User: The target is prefoldin subunit 6 from Pentapetalae: MASSAGLRELQRDLENKANDLSKLQKDISKNHQIRKKYTIQLGENELVLKELDLLNEDANVYKLIGPVLVKQDMAEANANVKKRIEYISAELLL

The starting design is an 81-residue minibinder: SPYIDDIEGMIVILPENLSPEVEERMVRTLEEVIAEARREGGTTADEFAEALEEAFRENGLNYRVEITQDGRALVVRVIPQ

Co-folded model of the target and the binder:
């Protein structure tokens, strides 16, 4: 039924499809690792937001920027964490 | 990473109702201990808390330090004794 030349062509085709499958499997694995990383980061930022929400308005909050601790406005600190959560959440919607 | 030199962000929460003079001393003390930990490398959160408490005592400040580390985020709380 199949000629010698036909068999070599089918073997090449099979090898190409196996390579394509291997690449897809690697891409899926990479996407799982990226998604896992973002899920962890989302949880971290949600915990930070919860801690900030428990502080009263008189809390003295500082952020380390380079070698210097810079006093934070509480509304600004909350807004910045919320922006990070929004960004990470949007990345996870892929 | 468990080391503070690998932290992407640090937030410090100081007690309420500090005088400006005490607050300034705490901030300077914190900056000095942070700088030392960065120079040395390999300082864990527990070692950092101990160093901060000792440095506070040396500066006449009687405070405890609690650290929460969640991934590369570090929250340092300074608490009255």
């Amino acid at each position: 039924m199949a000629s010698s030349a036909g068999l070599r062509e089918l073997q090449r085709d099979l090898e190409n499809k196996a390579n394509d499958l291997s690449k897809l499997q690697k891409d899926i694995s990479k996407n799982h690792q990226i998604r896992k990383k973002y899920t962890i980061q989302l949880g971290e930022n949600e915990l930070v937001l919860k801690e900030l929400d428990l502080l009263n308005e008189d809390a003295n909050v500082y952020k380390l920027i380079g070698p210097v601790l810079v006093k934070q406005d509480m509304a600004e600190a909350n807004a910045n964490v919320k922006k990070r959560i929004e960004y990470i959440s949007a990345e996870l919607l892929l | 990473s468990p080391y503070i030199d690998d932290i992407e962000g640090m937030i410090v929460i100081l007690p309420e109702n500090l005088s400006p003079e005490v607050e300034e001393r705490m901030v300077r003390t914190l900056e000095e201990v942070i700088a030392e930990a960065r120079r040395e490398g390999g300082t864990t959160a527990d070692e950092f808390a101990e160093a901060l408490e000792e440095a506070f005592r040396e500066n006449g400040l009687n405070y405890r330090v609690e650290i929460t580390q969640d991934g590369r985020a570090l929250v340092v709380r300074v608490i009255p004794q």

Where do they meet?

Expert: The binder's first strand pairs with a target strand through backbone hydrogen bonds to N60, Y62 and L64. Its first helix covers target Y62 and L69, while its other strands face a target helix bearing E44, L47, V48 and E51. Every structure and binding outcome here comes from computation, not experiment.

User: Each trial edits the best design so far, the template. What does I13K+V27I+E31N do?

Expert: The modelled interaction gets weaker. On the binder's helix, I27 and N31 both lose side-chain contact with target L69, which may be the cost. K13 still touches target L55.

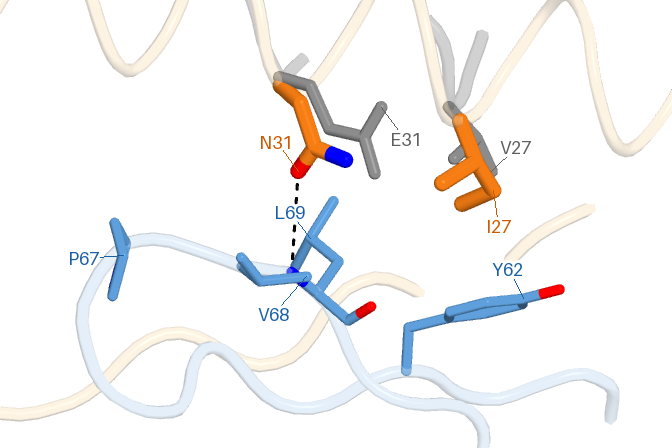
E31N and V27I near target Y62 and L69, with old side chains gray, new ones orange and target residues blue. In every panel, a dashed line is a polar contact in that particular model; the text goes by what most predictions agree on, which may be fewer bonds.

User: And V27I+D70L?

Expert: The prediction holds level, so the template stays. L70, on the binder's second strand, removes a negative charge beside target E44 and keeps contact with L47, but binder P15 loses its hydrogen bond to target N60. Here I27 retains both target Y62 and L69.

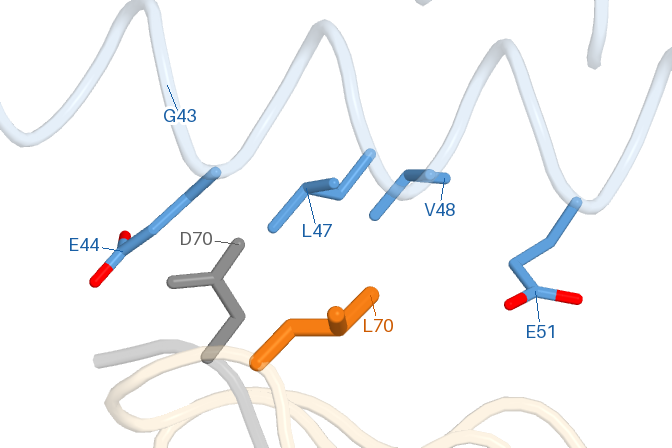
D70L beside target E44 and L47.

User: What about G9R+I11M, in the first strand?

Expert: It outperforms in silico and becomes the template. Where glycine had no lasting contact, R9 forms a salt bridge with target E44, despite nearby target R84. The flexible M11 settles against target V48, L52 and V61, whereas isoleucine only grazed that area. Either edit could be responsible.

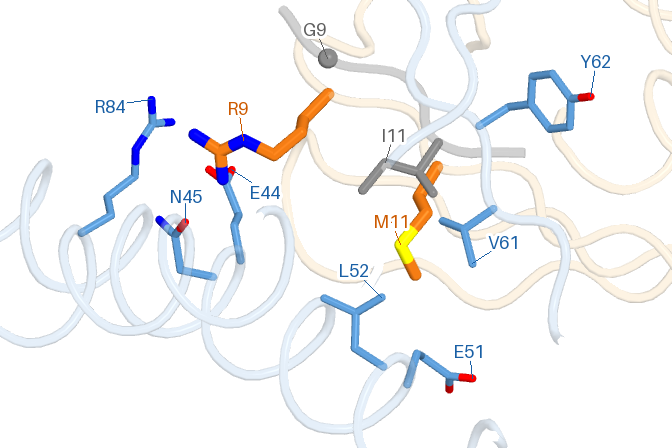
I11M and G9R with target E44, L52 and V61.

User: How does N62D+R72E+V75I fare?

Expert: It underperforms in silico, and the contacts don't explain why. Binder residue 62 stays off the interface, E72 keeps the backbone hydrogen bond to target E44, and I75 still meets target L47 and E51.

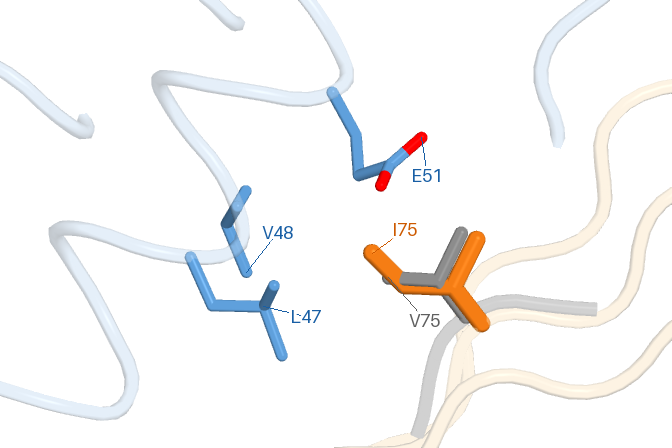
V75I near target L47 and E51.

User: R9V+D70Q+A73N?

Expert: Predicted binding weakens. V9 cannot bridge to target E44, and polar N73, in the third strand, only brushes that residue where alanine sat snugly. Q70 adds contact with target E44, but binder M11 loses its hydrophobic partners.

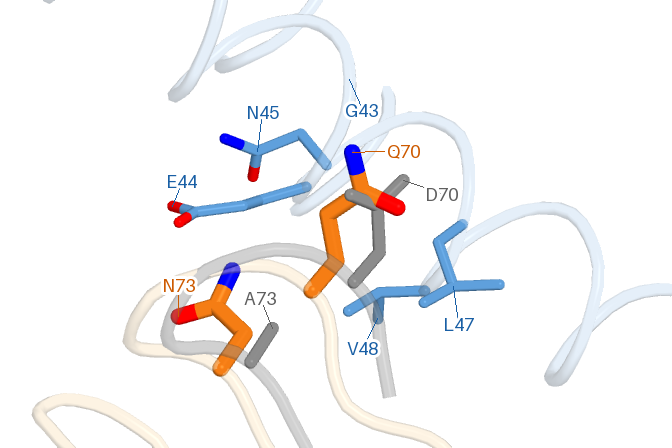
D70Q and A73N around target E44 and L47.

User: What happens with R9H+V75N?

Expert: The modelled interaction gets weaker. H9 loses the salt bridge to target E44, and N75 gives up the third strand's contact with target L47. Histidine is probably too short and weakly charged here, and asparagine too polar.

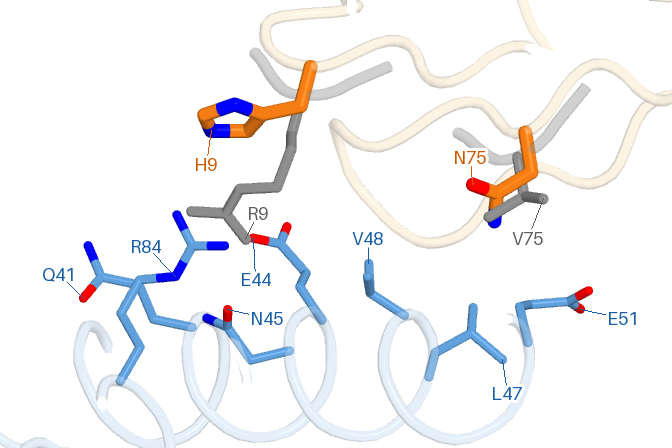
R9H and V75N with target E44, L47 and E51.

User: And L30A+D70R?

Expert: This pair outperforms in silico and is carried forward. R70 keeps target L47 and reaches G43, and its positive charge plausibly suits this acidic helix, though no salt bridge appears. In the binder's helix, A30 largely lets go of target L69 while I34 picks it up.

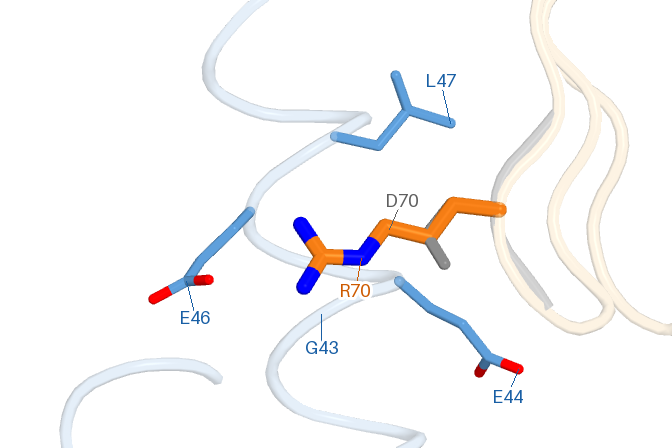
D70R beside target G43 and L47.

User: What does I34L+G71A+A73L give?

Expert: The modelled interaction gets stronger, making this the template. L73 extends alanine's contact with target E44 to L47 and V48, and loop residue A71 rests against target E44, which glycine hardly reached. L34 keeps target L64 but drops L69. Fuller coverage of the target helix is the likely gain.

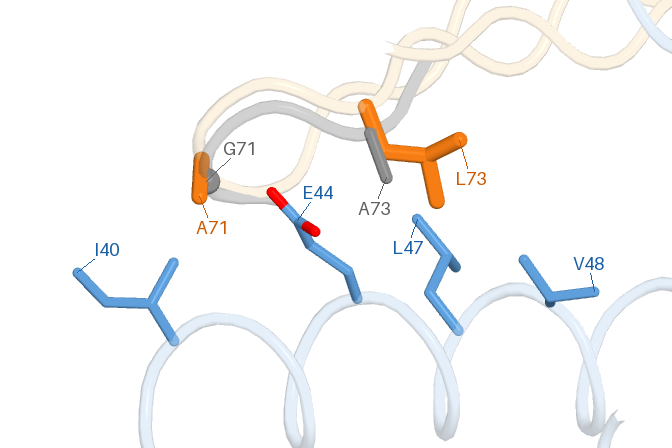
A73L and G71A against target E44, L47 and V48.

User: E23I+E31Y+A71N?

Expert: It underperforms in silico. I23, in the binder's helix, can make neither the hydrogen bond to target Y62 nor the salt bridge to target K71. Y31 trades target V68 and L69, including a hydrogen bond, for P67. These losses probably outweigh N71's added contact with target I40.

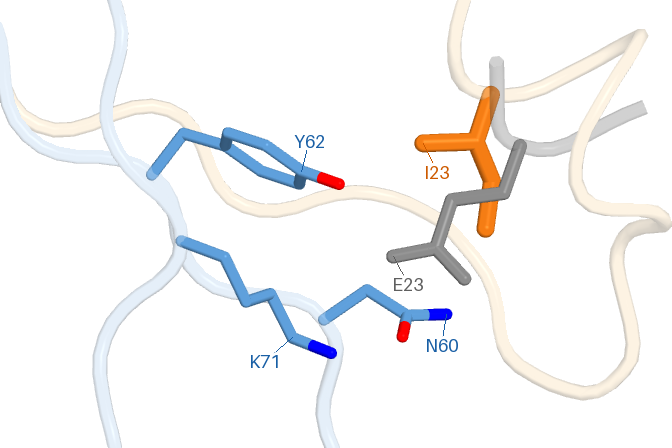
E23I near target N60, Y62 and K71.

User: How about I13R+R72V+R77K?

Expert: The modelled interaction gets much weaker. R13 leaves target L55 for A59 and V61, V72 shifts its backbone hydrogen bond from target E44 to E51, and the shorter K77 loses the salt bridge to target E51. Binder M10 also unpairs from target L64, suggesting a displaced interface.

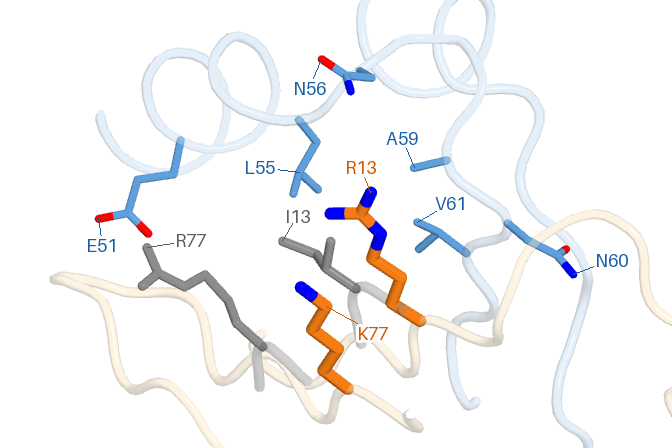
I13R and R77K with target E51, L55 and V61.

User: And L14I+E23D+R70I?

Expert: It underperforms by a wide margin in silico. D23 hydrogen-bonds to target N60 but seems too short for Y62 and K71. I14 preserves strand pairing, and I70 swaps target G43 for E44 and V48, while binder M11 loses target V48 and L52.

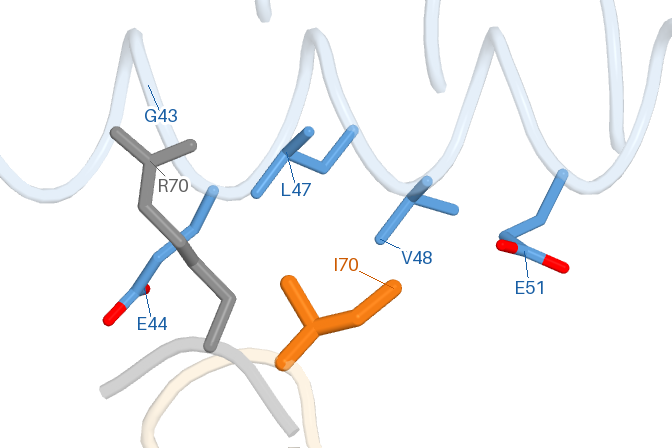
R70I near target E44, L47 and V48.

User: What about the loop edits D6P+A71G?

Expert: Predicted binding drops sharply. G71 lacks the methyl group that touched target E44, and binder R9 loses a hydrogen bond to target N45. Position 6 has no lasting contact either way, but proline and glycine may both alter loop shape.

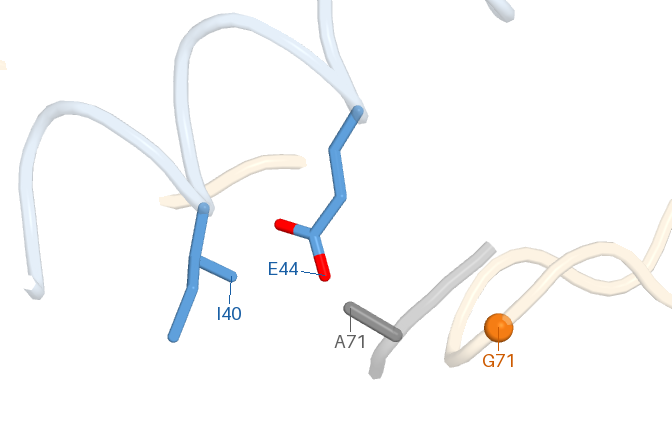
A71G beside target I40 and E44.

User: E16T+R38I?

Expert: It performs about the same in silico and is not kept. Loop residue T16 loses the hydrogen bond to target N56, and helix residue I38 the one to target G66's backbone. Both bonds look dispensable.

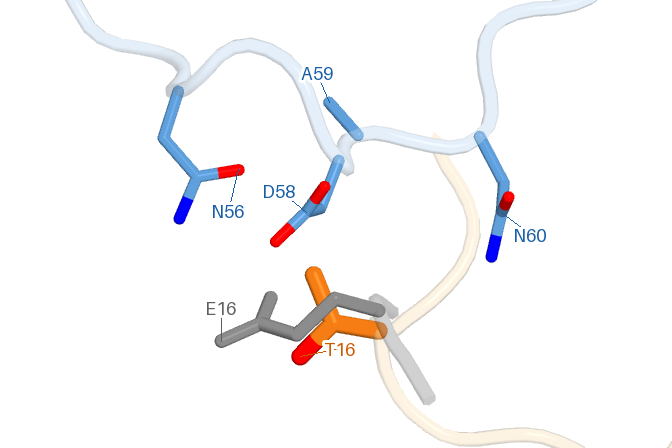
E16T near target N56 and D58.

User: How does E8D+M11I+E16S compare?

Expert: The modelled interaction is essentially unchanged, and so is the template. I11 keeps only target V48, S16 loses target N56, and D8 stays clear of the target. This hints that M11 contributed less than R9 to their joint gain.

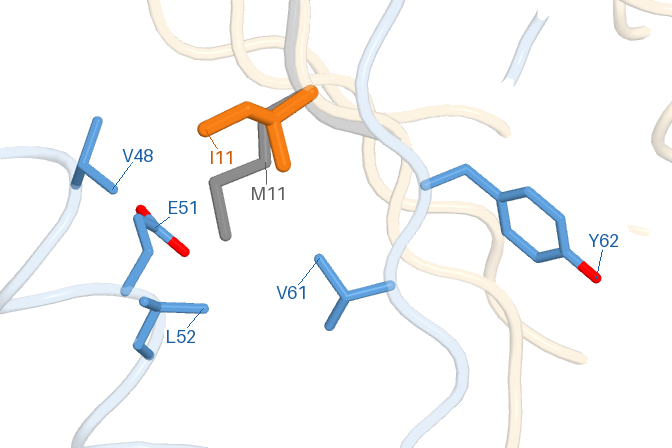
M11I with target V48, L52 and V61.

User: And L14M+L18I+E31Q?

Expert: The prediction is a tie, leaving the template in place. M14 keeps target N60 and Y62, and I18 remains peripheral. Q31 reproduces glutamate's contacts with target V68 and L69, so length and hydrogen bonding may matter more than charge.

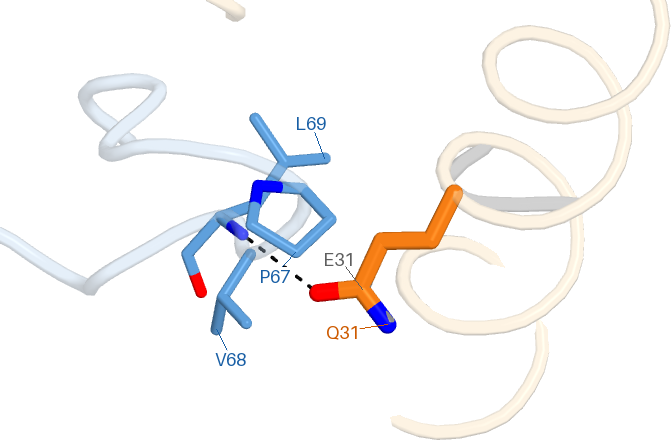
E31Q beside target V68 and L69.

User: What does L14G+R28K do?

Expert: Predicted binding stays about level, and neither edit is kept. G14 retains its backbone bond to target N60, while binder V12 and M26 take up contact with target Y62, perhaps replacing leucine. K28 gives up only a glancing touch on target L69.

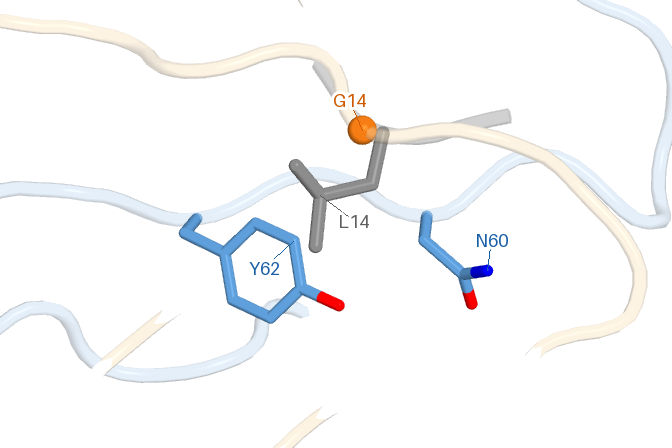
L14G near target N60 and Y62.

User: R9N+V75A?

Expert: The modelled interaction gets far weaker. N9 loses both the salt bridge to target E44 and the hydrogen bond to N45. A75 no longer reaches target L47 and scarcely meets E51, so both side chains appear too short.

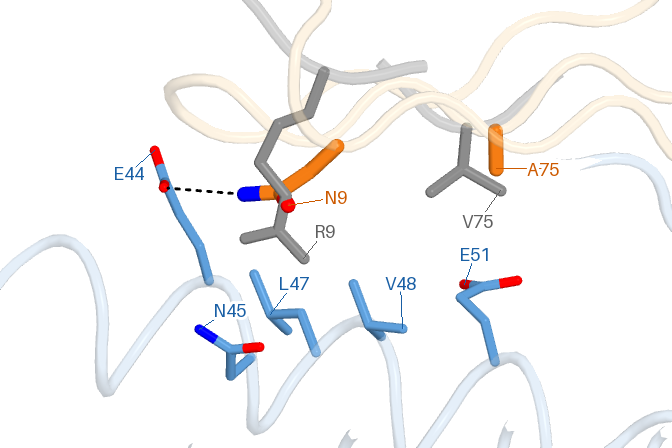
R9N and V75A with target E44, N45 and L47.

User: And A30W+R38F+L73H?

Expert: It underperforms heavily in silico. H73 hydrogen-bonds to target E44 but abandons the hydrophobic L47 and V48, and binder R9 loses target E44 and N45. That disruption seems the likeliest cause, although F38 also loses target G66, and bulky W30 now presses against target L69.

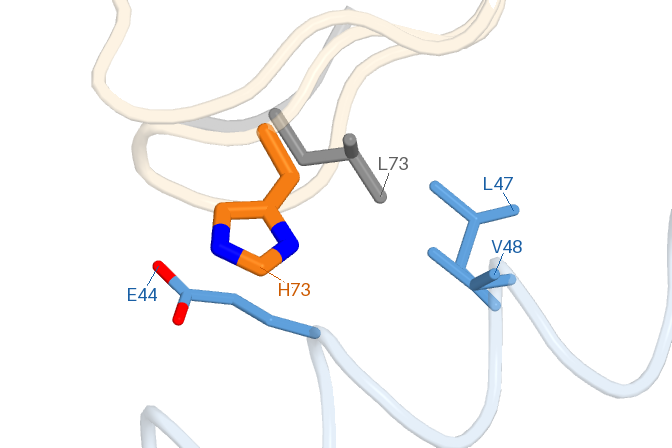
L73H near target E44, L47 and V48.

User: Which design is best overall, and what does this target want?

Expert: The best carries G9R+I11M+L30A+I34L+D70R+G71A+A73L: SPYIDDIERMMVILPENLSPEVEERMVRTAEEVLAEARREGGTTADEFAEALEEAFRENGLNYRVEITQRARLLVVRVIPQ

It far outperforms the start in silico, with a confidently predicted interface.

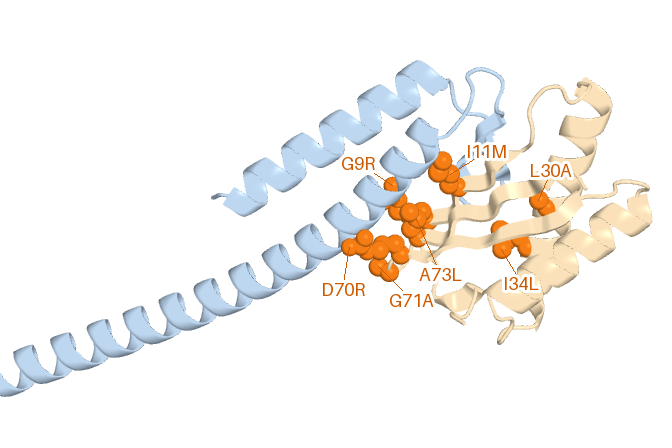
The final complex, target pale blue and binder pale orange, with side chains that differ from the start as orange spheres.

The predictions favor keeping the backbone pairing of binder residues 10, 12 and 14 with target L64, Y62 and N60, and covering the target helix closely. That means hydrophobic binder L73 and V75 over target L47, a small side chain at binder 71 against target E44, and arginines at binder 9 and 77 to reach target E44 and E51. Arginine also fits at binder 70.

On the binder's helix, they favor E23 for target Y62 and K71, and glutamate or glutamine at 31 for target L69. Binder positions 11, 14, 16 and 38 tolerate some substitutions.

They argue against replacing binder R9 or E23 with shorter residues, putting polar side chains at 73 or 75, or shrinking 71 or 75. Since every trial combines edits, each of these preferences is an inference.